Shaping a minibinder against a RelE/ParE family toxin

An isoleucine sits at the heart of this site, on a target strand where both a helix and a strand of the binder reach it. The target is a type II toxin-antitoxin system RelE/ParE family toxin from Sphingobacteriaceae.

Target sequence: MPNTVIISSLAEKELQDSFDWYEEQRIGLGKRFLNQIEASIAAVANNPKSYPVKVGPYRQYVVSTFPFVIVYEYIAEGELVYILHIFHASQSPVKKLRRR

Starting binder, 72 residues: MKRLRVRLPMRLSAAREYRRELRELAEAKGGDGVVIYLSMEPLEDPEANRAFFQRLMRRLRGAEVGPEGITV

The two are predicted to dock like this:
Amino acid sequence: MPNTVIISSLAEKELQDSFDWYEEQRIGLGKRFLNQIEASIAAVANNPKSYPVKVGPYRQYVVSTFPFVIVYEYIAEGELVYILHIFHASQSPVKKLRRR
Amino acid sequence: MKRLRVRLPMRLSAAREYRRELRELAEAKGGDGVVIYLSMEPLEDPEANRAFFQRLMRRLRGAEVGPEGITV
């Protein structure tokens, strides 16, 4: 059974903002970005313990094609992956993790 | 991979309560699981959350799961 994925409202906003930015650079680039993020989320959902814990219970997945990091928590007893942030790798990870 | 994608106007703690029913529905429709998107402006009233979820489930029971999943 694949893990249930819950996307935080902040992560969804970050996705939308990034999609819009890529579409401003070139029509269709936002779609390619979303496809890669969705593939990355699927990889995390299938193997949630495979990626390093960075702060508290939060793990980070580095997206290979776009310079983005997915911050998530794996809740094993609920078979649940909670996506907290999806942010550009040039931004400070500490600053993102201290947001509510 | 076919996933049921839904938006719930709820905080994480409330949305977790409904994941089992969503997962069961996705499986019944031949899907591979569920992705839940939380809203930036959540309904804080548990009764409002339940009412929203009941309406959502009624709509989903009539929907078909495609290659991209179902988004409501």
């Amino acid at each position: 059974m694949p893990n249930t994925v819950i996307i935080s409202s902040l992560a969804e906003k970050e996705l939308q903002d990034s999609f819009d930015w890529y579409e401003e650079q070139r029509i269709g680039l936002g779609k390619r970005f979303l496809n890669q993020i969705e593939a990355s989320i699927a990889a995390v959902a299938n193997n949630p313990k495979s990626y390093p814990v960075k702060v508290g219970p939060y793990r980070q997945y580095v997206v290979s094609t776009f310079p983005f990091v997915i911050v998530y928590e794996y809740i094993a007893e609920g078979e649940l992956v909670y996506i907290l942030h999806i942010f550009h790798a040039s931004q400070s990870p500490v600053k993102k993790l201290r947001r509510r | 991979m076919k996933r049921l994608r839904v938006r719930l106007p709820m905080r994480l703690s409330a949305a977790r309560e409904y994941r089992r029913e969503l997962r069961e529905l996705a499986e019944a429709k031949g899907g591979d699981g569920v992705v839940i998107y939380l809203s930036m402006e959540p309904l804080e009233d548990p009764e409002a959350n339940r009412a929203f979820f009941q309406r959502l489930m009624r709509r989903l029971r009539g929907a078909e799961v495609g290659p991209e999943g179902i988004t409501v």

The binder's second strand pairs with target V5 and I7 through backbone hydrogen bonds, and our isoleucine, target I6, lies between them. All structures and outcomes here are computed rather than measured, and may be mistaken. Each substitution is made in the best binder so far, called the baseline.

1. Problem: Would E to F at position 27 help or hurt the predicted interaction? Solution: Neither, really. In the binder's first helix, E27 rests against target M1, while the phenylalanine meets target P2 instead. Trading one contact at the target's tip for another seems to gain nothing, so the baseline stays.

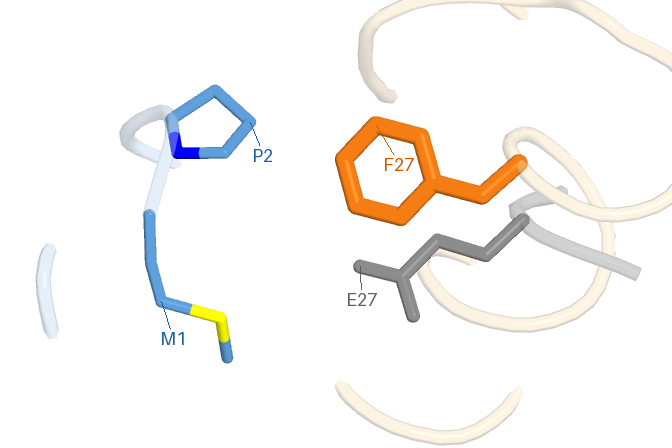
E to F at position 27, with the old side chain gray, the new one orange, and target M1 and P2 blue. In every panel, a dashed line is a polar contact in that particular model; the text counts only contacts that most of the models share.

2. Problem: Can the design with R to N at position 5 out-bind the baseline? Solution: No, it is predicted to fall far short. Binder R5, in the first strand, has no consistent target partner, yet the variant cannot be placed reliably on the target. The contacts do not explain this loss.

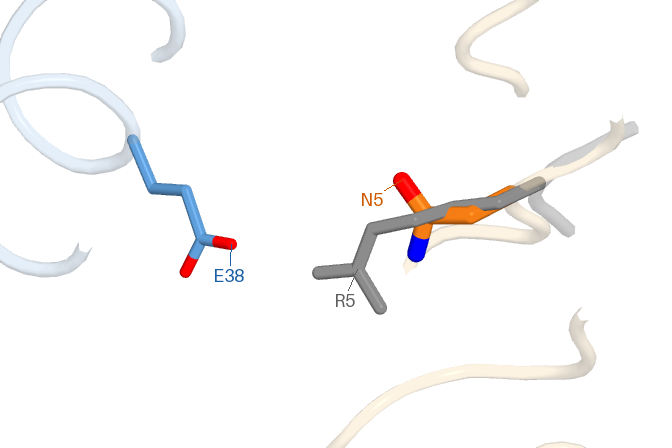
R to N at position 5, with target E38.

3. Problem: Would M to D at position 40 be expected to raise or lower binding? Solution: Raise it, most likely. In a binder loop, M40 lies against target S9 and K13, whereas aspartate only grazes S9. Elsewhere, binder R3 gains contact with target A42, and binder R5 forms a salt bridge with target E38, so the benefit may be indirect. D40 joins the baseline.

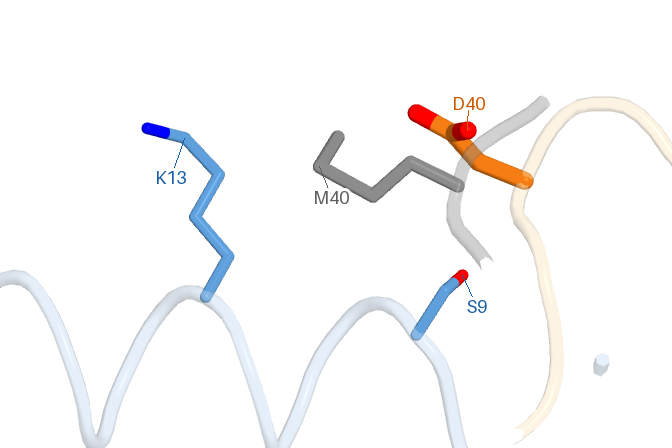
M to D at position 40, with target S9 and K13.

4. Problem: With L to Y at position 38, does the binder hold on more tightly? Solution: Seemingly not; its predicted grip loosens greatly. In the binder's second strand, L38 nestles against target I6 and shares a backbone hydrogen bond with target I7. Tyrosine yields no dependable bound arrangement, perhaps because its large ring does not fit.

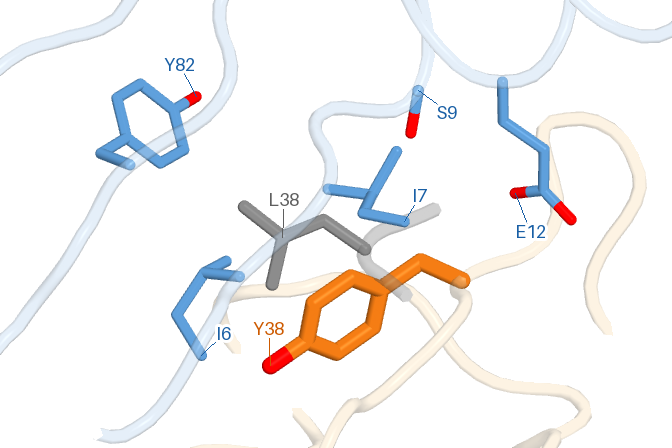
L to Y at position 38, with target I6, I7, S9, E12 and Y82.

5. Problem: Would L to P at position 12 help or hurt the modelled interaction? Solution: Hurt. From the binder's first helix, L12 covers target I6 and Y82, and proline keeps only Y82. Binder V34 loses target T4, while binder R3 trades target A42 for hydrogen bonds to target N3 and N46. Reduced hydrophobic packing is a plausible cause, and proline may also distort the helix.

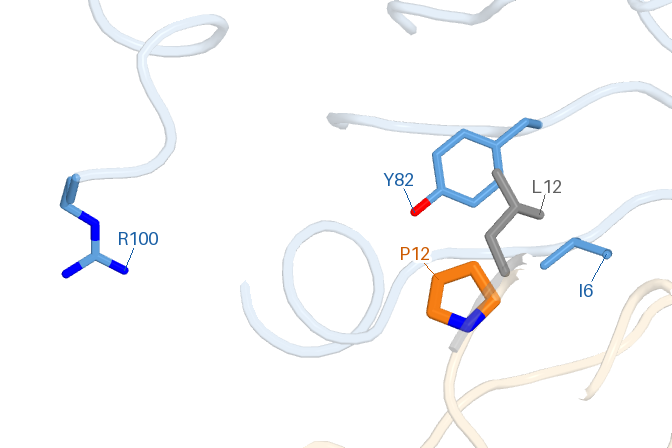
L to P at position 12, with target I6, Y82 and R100.

6. Problem: Can the design with S to R at position 39 out-bind the baseline? Solution: No, the prediction is a tie. Either residue in this binder loop merely brushes target S9, so the longer side chain finds no new partner. The salt bridge from binder R5 to target E38 disappears without evident cost. S39 stays.

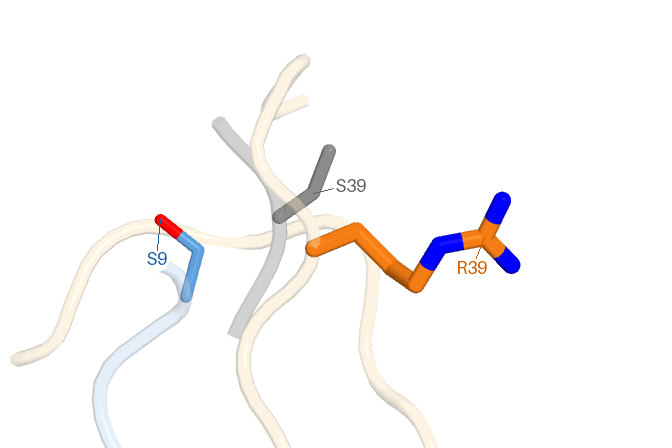
S to R at position 39, with target S9.

7. Problem: Should we expect Y to V at position 37 to raise or lower binding? Solution: Neither; it would likely leave binding unchanged. On the binder's second strand, valine touches target I7 and E12 just as tyrosine does, though binder R5 loses its salt bridge. A small hydrophobic side chain apparently suffices here. The baseline keeps Y37.

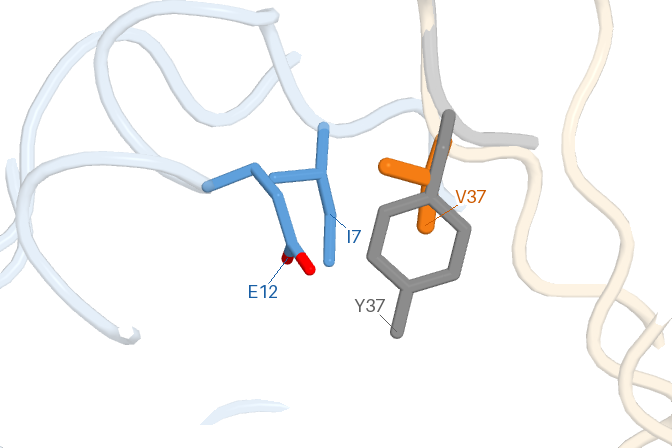
Y to V at position 37, with target I7 and E12.

8. Problem: Does E to Q at position 27 give a tighter hold on the target? Solution: Seemingly not; the computed grip stays similar. Binder E27 only skims target M1 in the current baseline, and glutamine settles more fully against it. As with phenylalanine, removing the charge seems to matter little, and E27 remains.

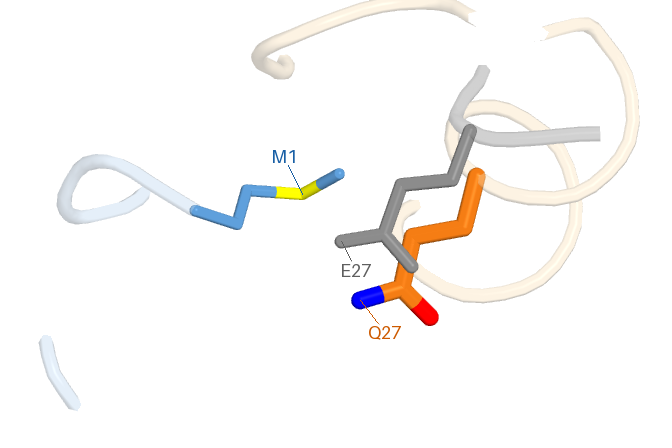
E to Q at position 27, with target M1.

9. Problem: Would L to V at position 38 help or hurt? Solution: It is predicted to hurt badly. Valine preserves the contact with target I6 and the backbone hydrogen bond to target I7, and even adds target S8. The contacts alone do not explain the drop, although a shorter side chain, branched nearer the backbone, may fill the space less well.

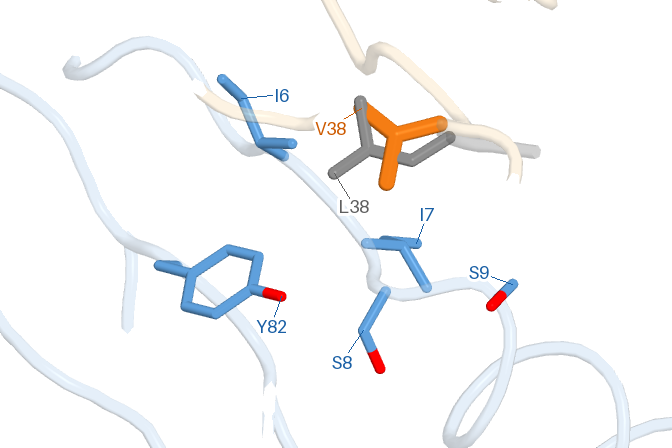
L to V at position 38, with target I6, I7, S8, S9 and Y82.

10. Problem: Can the design with Y to K at position 37 out-bind the baseline? Solution: No, its predicted binding falls short. Lysine still lies against target E12 and adds a salt bridge to it, but gives up tyrosine's contact with target I7. Since valine keeps that contact and ties, the charge pair seems poor compensation for hydrophobic packing.

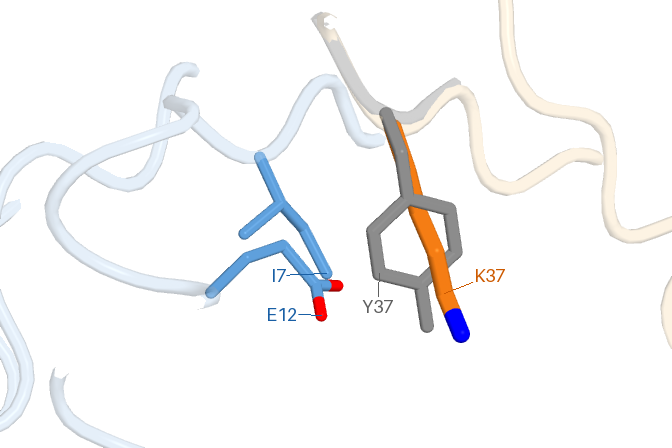
Y to K at position 37, with target I7 and E12.

11. Problem: Would Y to Q at position 37 be expected to raise or lower binding? Solution: Lower it, most likely. Glutamine touches target E12 and hydrogen bonds to it, but also lets go of target I7, and binder R19 stops leaning on target G78. Taken together, the substitutions at this position point to target I7 as the partner that matters.

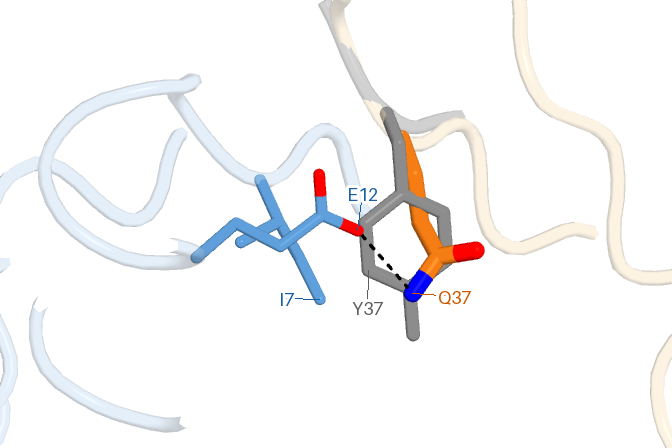
Y to Q at position 37, with target I7 and E12.

12. Problem: With R to Y at position 5, does the binder hold on more tightly? Solution: Seemingly not; its modelled grip loosens. Arginine's salt bridge to target E38 goes, tyrosine finds no lasting partner, and binder R3 leaves target A42. Other designs lose that bridge harmlessly, and asparagine is costly even before it forms, so arginine may instead be supporting the binder's own structure.

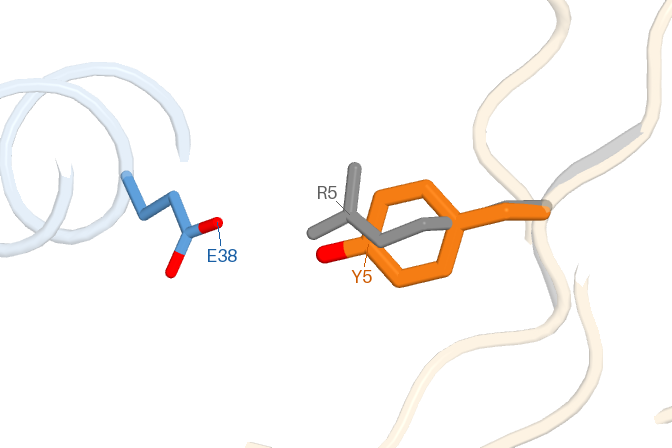
R to Y at position 5, with target E38.

13. Problem: Would L to Q at position 38 help or hurt the predicted interaction? Solution: Hurt, and severely. Leucine sits against target I6, its backbone bonded to target I7, whereas glutamine leaves the binder's placement uncertain. A polar amide probably suits this hydrophobic spot poorly, and the tyrosine and valine results suggest that shape matters too.

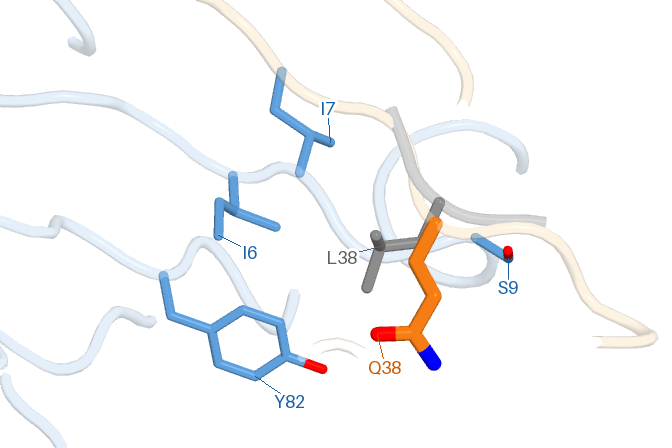
L to Q at position 38, with target I6, I7, S9 and Y82.

14. Problem: Can the design with R to V at position 19 out-bind the baseline? Solution: Yes, it is predicted to. In the binder's first helix, R19 touches target G78 and hydrogen bonds to its backbone. Valine instead tucks against target T4 and L80, while binder R23 gains hydrogen bonds to target T4 and the backbone of target P2. Binder R5 loses its salt bridge. A compact hydrophobic residue may seat the helix better, and V19 is carried forward.

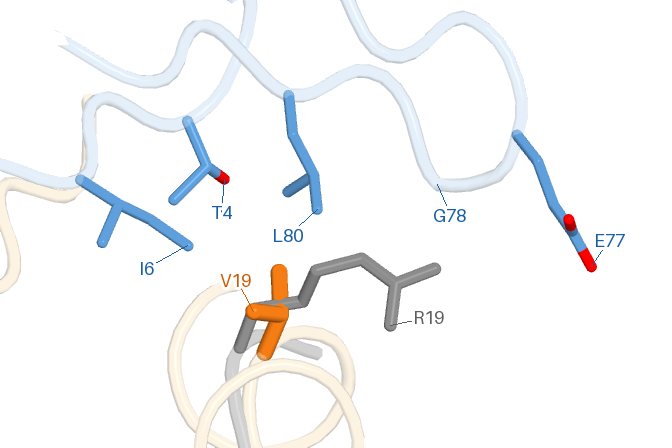
R to V at position 19, with target T4, I6, E77, G78 and L80.

15. Problem: Should we expect R to N at position 16 to raise or lower binding? Solution: Lower it, most likely. From the same helix, binder R16 forms a salt bridge with target E77 and lies along target L80. Short, neutral asparagine loses the bridge and scarcely reaches L80, which probably outweighs the return of binder R5's bridge to target E38.

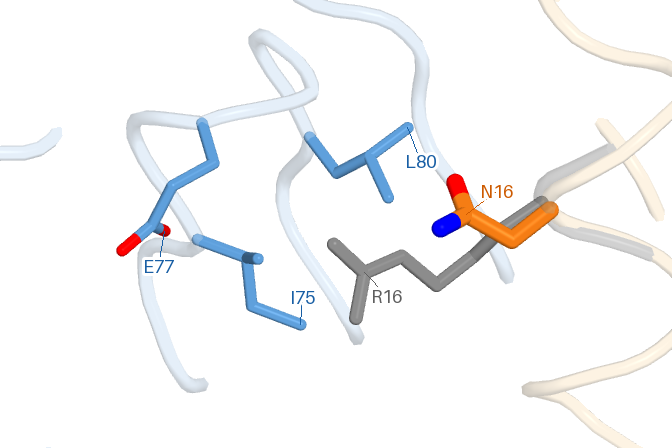
R to N at position 16, with target I75, E77 and L80.

16. Problem: Does R to P at position 16 give a tighter hold on the target? Solution: Seemingly not; the predicted grip weakens. Proline retains contact with target L80 but cannot pair with target E77. Both replacements lack that salt bridge, suggesting that the charge matters, though proline may also strain the helix. R16 stays.

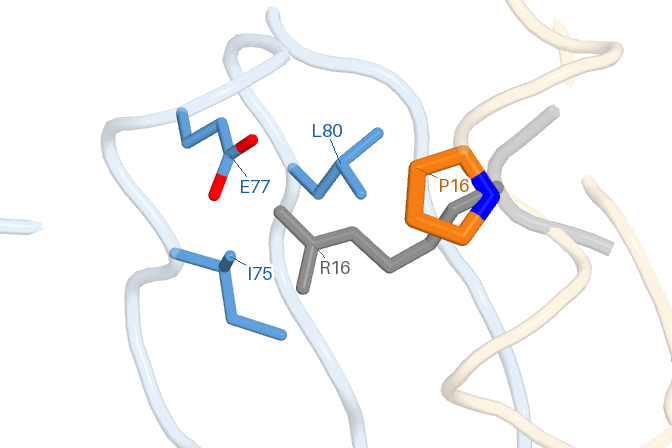
R to P at position 16, with target I75, E77 and L80.

17. Problem: Would G to L at position 31 help or hurt the computed interaction? Solution: Help. In this binder loop, glycine and leucine alike make only glancing contact with target M1. Binder R23 gains a hydrogen bond to that methionine's backbone, while binder E27 stops resting against it. Direct contacts do not explain the gain, which may reflect a shift in the loop and neighbouring helix. L31 is kept.

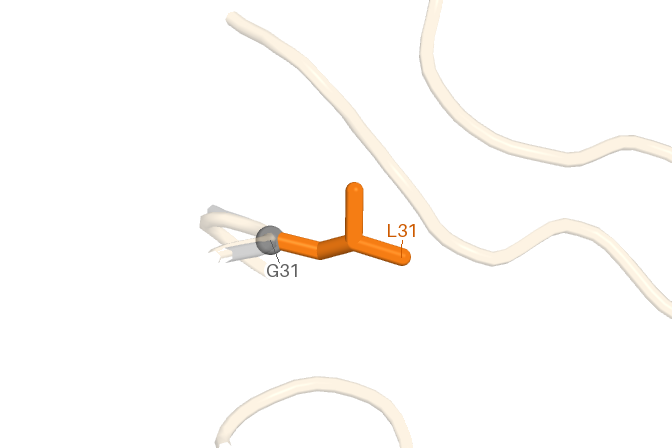
G to L at position 31, with no target residue near enough to be drawn.

The best design overall combines M to D at position 40, R to V at position 19 and G to L at position 31. It is predicted to bind far better than the start, with a confidently modelled interface.

Final binder: MKRLRVRLPMRLSAAREYVRELRELAEAKGLDGVVIYLSDEPLEDPEANRAFFQRLMRRLRGAEVGPEGITV

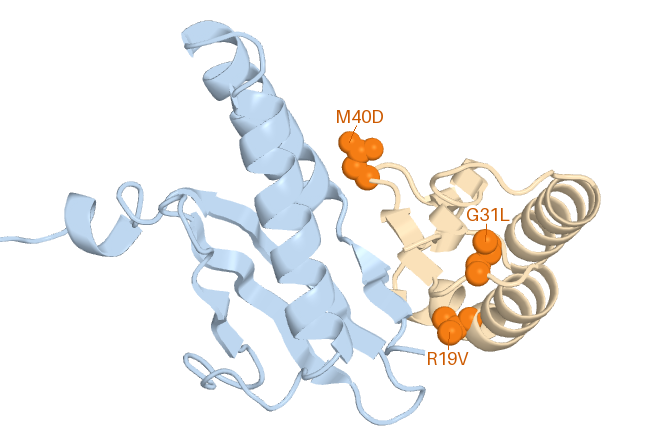
The final complex, with the target pale blue, the binder pale orange, and side chains that differ from the start as orange spheres.

What, then, does this target want? The predictions favor a binder strand whose V34, I36 and L38 pair with the backbone of target V5 and I7, with V35 covering those two side chains. Binder position 38 calls for leucine against target I6, and position 37 for a side chain that reaches target I7, as tyrosine and valine do.

Along the binder's helix, they favor leucine at 12 against target I6 and Y82, arginine at 16 for target E77, and compact valine at 19 against target T4 and L80. Binder R23 and R7 supply salt bridges to target E79 and E12 respectively, though neither is varied here. Binder R5, L31 and D40 are preferred despite little direct contact, while positions 27 and 39 tolerate the substitutions tried. The predictions argue against proline at the helix contacts, against reshaping binder L38, and against trading hydrophobic contact with target I7 for a polar bond to target E12.